# Mutating a minibinder against a bacterial radical SAM protein

The binder covers a largely helical surface of a bacterial radical SAM core domain-containing protein, where tryptophan, proline and leucine side chains lie among charged ones. It is a minibinder of 91 residues.

Target sequence: MITRIEDAGSEALEAELRELEDRLDLDDLEEALHFPKYFQVETTRVCNARCPFCPVDVWDKSVPMMPDDLFEKIASEMSDYSDWINVVMVQRAGEPLLDKKIVSRVQRLKDANIKVVSMSTNASMLSRQKSEELLNAGLDEIMLSIDSVDRENYEKMRVQLDYDTVLQNIETLFEVRETLKPDLMVRVRGVSFFDLSKDEEAQELERWEGFWSRFRKPQDRIYMKRAHNWGNQIELDDRVTSEVEGTYGDVYHPCILPWSTMHITAMGTVALCPMDYDGKMNLGNIHSESIAQVWRNPKWSWVRRLHESGNRNGIQFCHGCKLFDLDFSLEKKEDPKELYES

Starting binder: MVTEKSFERYLKVQDKKNQEILKKMVELFKESPELANGLFYISINKNLSNKVFKELEEFAEDGEDILELLLKLYEKDPERFIKIVKKYANQ

At the start, binder helix 1 lies against target Leu33 and Glu308, helix 2 covers target Pro298 and Trp302, and helix 3 reaches target Met281 and Lys299. Every structure here is predicted, and every verdict on binding is computed from those structures, not measured.

## Phenylalanine in place of Leu22

In a word, the prediction for phenylalanine in place of Leu22 is "better". In helix 2, the leucine rests against target Ser301 and Trp302. Phenylalanine keeps these partners and adds target Pro298, which binder Gln14 now touches too. Aromatic rings stack well against proline, a plausible source of the gain. This mutant becomes the running best.

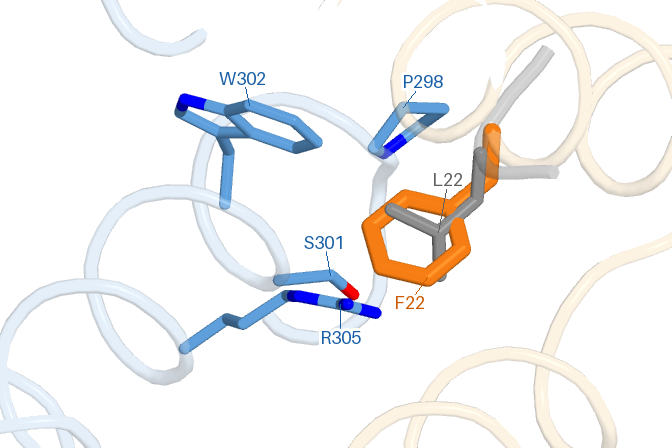
Phenylalanine (orange) in place of Leu22 (gray), with target Pro298, Ser301, Trp302 and Arg305 in blue. Only one of the repeated predictions is pictured each time, with dashes for its possible hydrogen bonds; the text counts only contacts that most of the models share.

## Alanine in place of Ser6

With the running best as the baseline, alanine in place of Ser6 lowers predicted affinity. The helix 1 serine hydrogen-bonds to target Glu308, whereas alanine, lacking a hydroxyl, only grazes it. Binder Phe22 also loses contact with target Pro298, so either loss could be responsible. Ser6 stays.

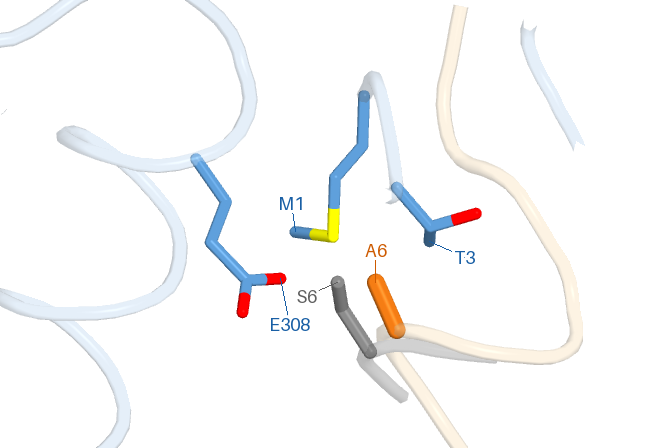
Alanine in place of Ser6, with target Met1, Thr3 and Glu308.

## Serine in place of Asn37

Think of serine in place of Asn37 as a downgrade to predicted binding. The asparagine, in helix 3, lies against target Ile2, which the shorter serine scarcely reaches. Binder Phe40 picks up target Met281, but binder Phe22 loses target Pro298, apparently a poor exchange. Asn37 is retained.

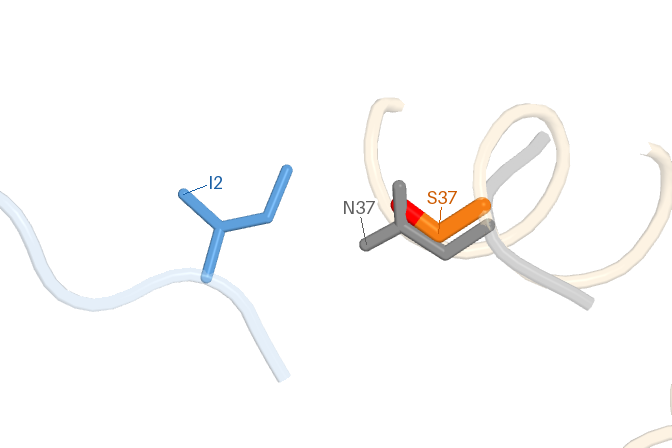
Serine in place of Asn37, with target Ile2.

## Tyrosine in place of Met1, aspartate in place of Tyr10

Modeled here are tyrosine in place of binder Met1 and aspartate in place of Tyr10, and together they appear to impair binding severely. From helix 1, Tyr10 nestles among target Leu33, Ser301, Arg304 and Glu308, hydrogen-bonding to target Trp259 and Glu308. Aspartate keeps only Ser301 of these, although it forms a salt bridge with target Arg305.

At binder position 1, a backbone hydrogen bond to target Glu14 disappears, and elsewhere binder Lys12 loses its salt bridge to target Glu30. New packing by binder Phe7 and Ile44 does not compensate. Removal of the Tyr10 ring is the likelier cause, but the pair cannot be separated, and both mutations are dropped.

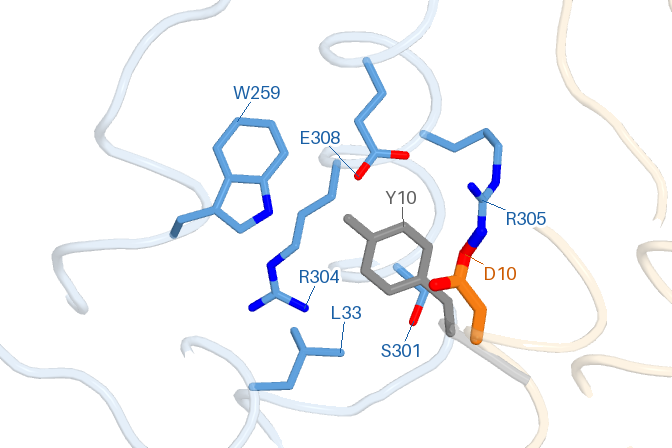
Aspartate in place of Tyr10, with target Leu33, Trp259, Ser301, Arg304, Arg305 and Glu308.

## Tryptophan in place of Tyr41, lysine in place of Leu67

Summed up briefly, predicted binding with tryptophan in place of Tyr41 and lysine in place of Leu67 is far worse. Beforehand, Tyr41 in helix 3 meets target Gln316, and Leu67 in helix 5 meets target Lys299. The mutant cannot be placed reliably on the target, so its contacts are unknown. Repulsion between the lysines and crowding by the larger ring are both possible. Neither mutation is kept.

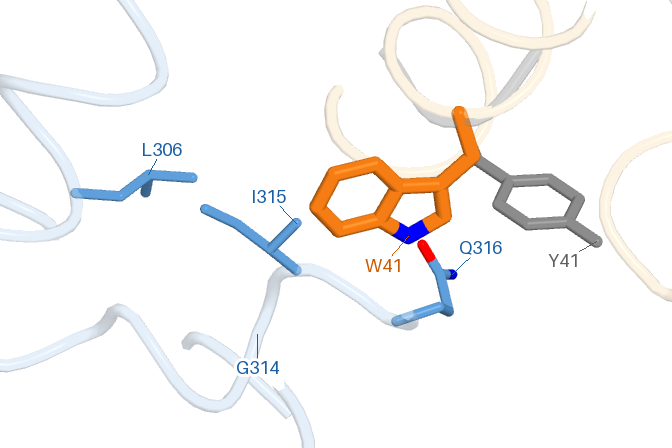
Tryptophan in place of Tyr41, overlaid on the running best's pose, with target Leu306, Gly314, Ile315 and Gln316.

## Histidine in place of Pro33

Relative to the running best, histidine in place of Pro33 sharply lowers predicted affinity. This helix 3 proline merely brushes target Thr3, yet the mutant has no dependable bound arrangement. The contacts do not explain this, though proline's rigid backbone may help shape the binder. Pro33 remains.

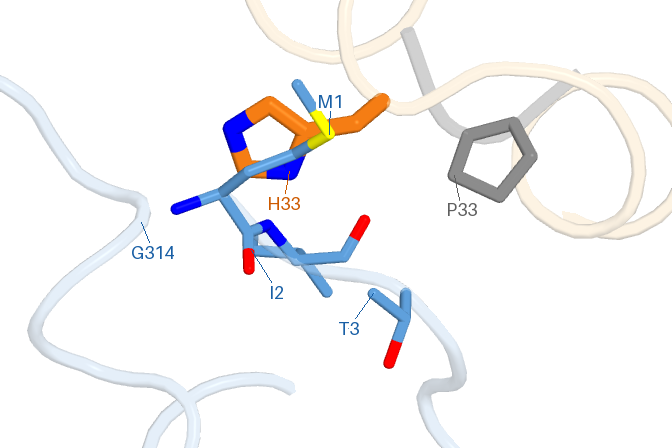
Histidine in place of Pro33, overlaid on the running best's pose, with target Met1, Ile2, Thr3 and Gly314.

## Aspartate in place of Asn18, alanine in place of Ser43

Aspartate in place of Asn18 and alanine in place of Ser43 amount to an upgrade in predicted binding. Position 18, in helix 2, still leans on target Pro298. Position 43, in helix 3, keeps its backbone hydrogen bond to target Lys299, which needs no serine hydroxyl. Binder Tyr10 even loses its hydrogen bond to target Trp259, so the contacts leave the gain unexplained. Neither mutation can be credited alone, and both enter the running best.

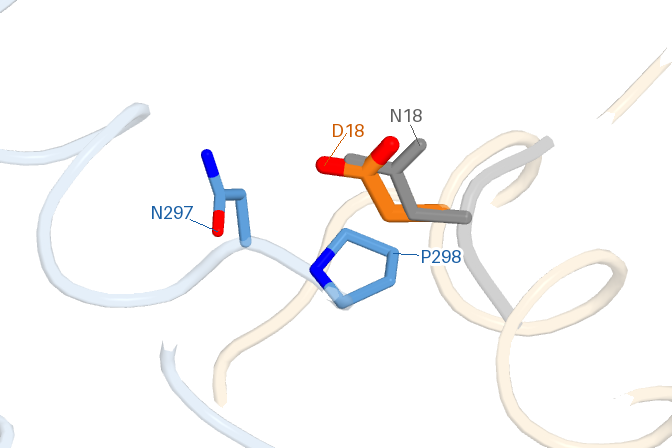
Aspartate in place of Asn18, with target Asn297 and Pro298.

## Leucine in place of Arg9, arginine in place of Met25

This model carries leucine in place of Arg9 and arginine in place of Met25, and its predicted binding is greatly impaired. Arg9, in helix 1, touches target Glu30 and forms a salt bridge with target Glu308, while Met25, in helix 2, covers target Trp302. No trustworthy complex emerges for the mutant. Removing a complementary charge could hurt, as could adding one to a nonpolar contact. Both mutations are discarded.

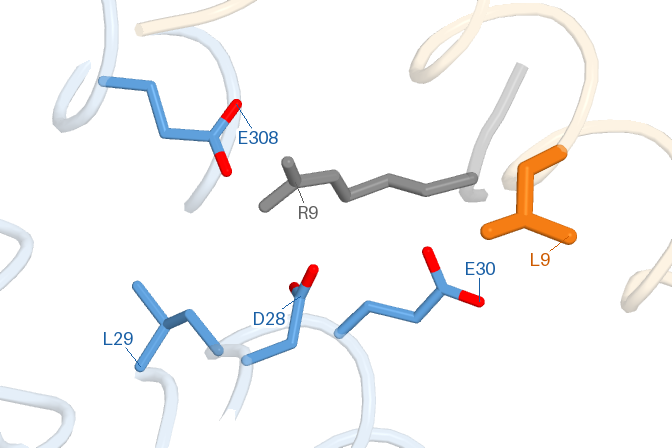
Leucine in place of Arg9, overlaid on the running best's pose, with target Asp28, Leu29, Glu30 and Glu308.

## Aspartate in place of Phe29

The short verdict on aspartate in place of Phe29 is far worse predicted binding. The helix 2 ring lies against target Ile5, Trp302 and Arg305, and with aspartate the binder's placement becomes uncertain. Lost nonpolar packing may be the reason in this particular sequence. The running best keeps Phe29.

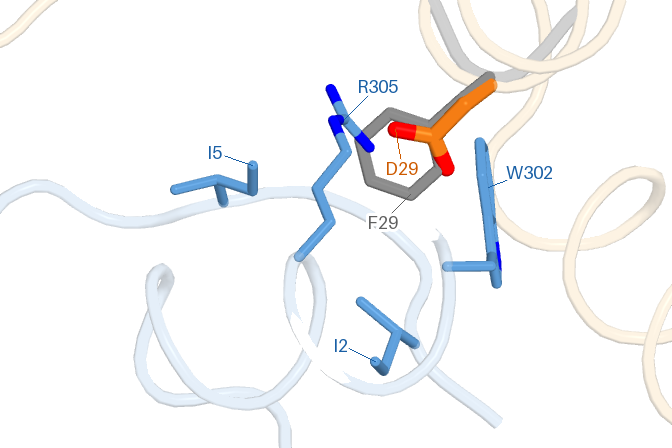
Aspartate in place of Phe29, overlaid on the running best's pose, with target Ile2, Ile5, Trp302 and Arg305.

## Phenylalanine in place of Val13, glutamine in place of Gly38

Against the running best, phenylalanine in place of Val13 and glutamine in place of Gly38 keep predicted affinity near baseline. In helix 1, phenylalanine retains valine's contacts with target Leu33 and Arg296 and adds target Glu30. Position 38, in helix 3, only skims target Met1 either way, while binder Tyr41 loses its packing against target Gln316. Gain and loss may cancel, and neither mutation is adopted.

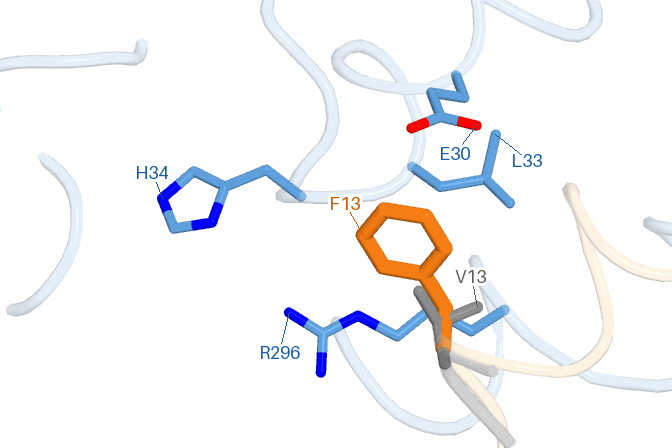
Phenylalanine in place of Val13, with target Glu30, Leu33, His34 and Arg296.

## Methionine in place of Gln14

Think of methionine in place of Gln14 as an upgrade to modeled binding. From the loop after helix 1, glutamine hydrogen-bonds to target Ser301 and the backbone of target Arg296. Methionine instead settles against target Pro298, and binder Ser6 loses its hydrogen bond to target Glu308. Interface hydrogen bonds must repay the cost of shedding water, so covering the proline may be worth more. Met14 joins the running best.

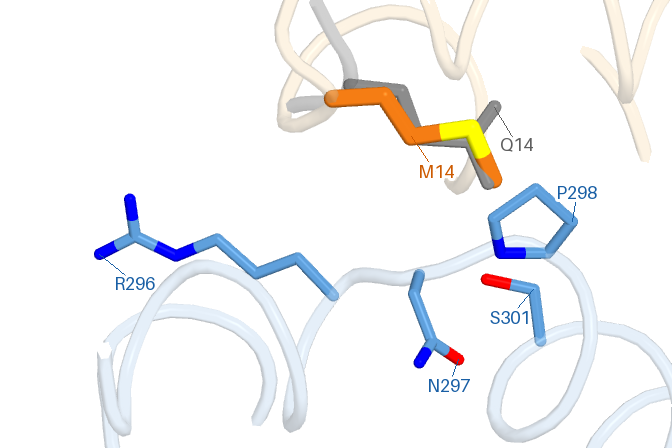
Methionine in place of Gln14, with target Arg296, Asn297, Pro298 and Ser301.

## Lysine in place of Tyr41

In a word, lysine in place of Tyr41 is predicted to be neutral. By now this helix 3 tyrosine makes only glancing contact with target Gln316, and lysine finds no lasting partner, so there is probably little to lose. Tyr41 stays.

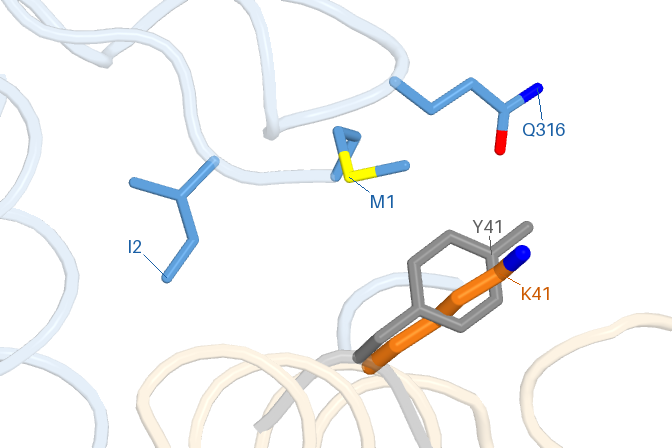
Lysine in place of Tyr41, with target Met1, Ile2 and Gln316.

## Aspartate in place of both Phe29 and Glu58

With the running best as the reference, aspartate in place of both Phe29 and Glu58 leaves predicted affinity about level. Phe29 lies against target Trp302 and Arg305; Asp29 still touches the tryptophan and forms a salt bridge with the arginine. Position 58, in helix 4, has no persistent target contact before or after. Binder Val2 gains target Glu308, while binder Ile44 loses target Lys299.

The salt bridge may offset the missing ring, yet Asp29 fares badly in the earlier mutant. The sequences differ at positions 14 and 58, so the contrast could reflect either change, or uncertainty in the prediction. The running best is unchanged.

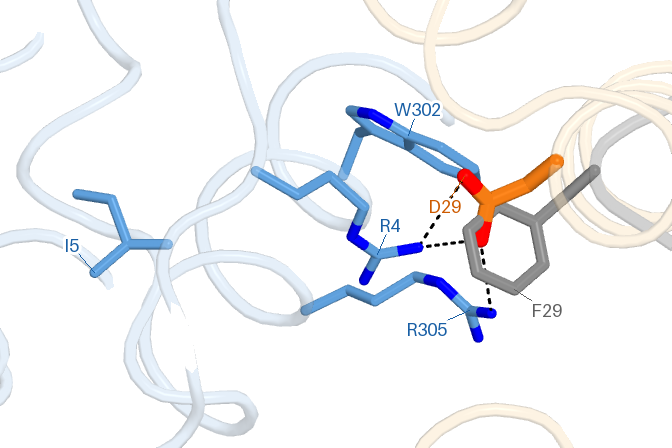
Aspartate in place of Phe29, with target Arg4, Ile5, Trp302 and Arg305.

## Leucine in place of Val13

What is modeled here is leucine in place of Val13, and it appears to impair binding. Both helix 1 side chains meet target Leu33 and Arg296. Binder Ser6 even regains its hydrogen bond to target Glu308, and binder Arg9 adds a salt bridge to target Asp28. These contacts do not account for the decline, nor does size alone, since the mutant containing Phe13 is neutral. Val13 is retained.

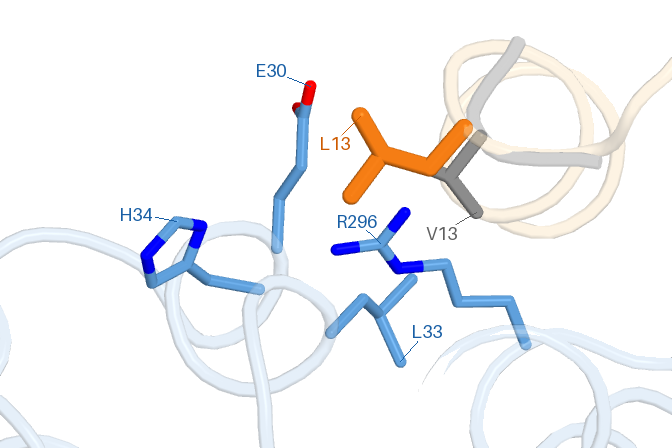
Leucine in place of Val13, with target Glu30, Leu33, His34 and Arg296.

## What the target wants from a binder

The best design overall carries Met14, Asp18, Phe22 and Ala43, and is predicted to bind far better than the starting binder.

Final binder: MVTEKSFERYLKVMDKKDQEIFKKMVELFKESPELANGLFYIAINKNLSNKVFKELEEFAEDGEDILELLLKLYEKDPERFIKIVKKYANQ

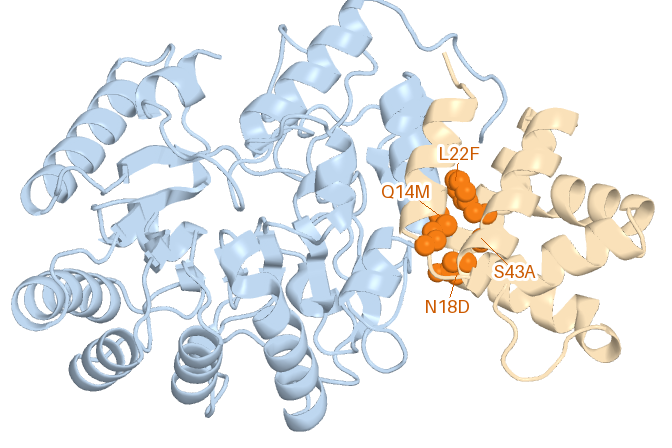
The final complex, with the target pale blue, the binder pale orange and the mutated side chains as orange spheres.

The predictions favor nonpolar cover over target Pro298 and Trp302. Binder Met14 and Ile21 meet the proline, Met25, Phe29 and Phe40 meet the tryptophan, and aromatic Phe22 spans both. Along helix 1, the favored design keeps tyrosine at position 10, valine at 13, and positive Arg9 and Lys12 facing target Glu308 and Glu30. Binder Ile44 and Leu67 offer aliphatic surface to target Lys299, and binder Asp18 and Ala43 are favored as a pair.

On the binder, the predictions disfavor Ala6, Leu13, His33 and Ser37, as well as the paired mutations that remove Tyr10, Arg9 with Met25, or Tyr41 with Leu67. Aspartate at position 29 is neutral at best. Extra polar contacts alone do not reliably improve predicted binding, whereas both single mutations that do improve it add nonpolar contact with target Pro298.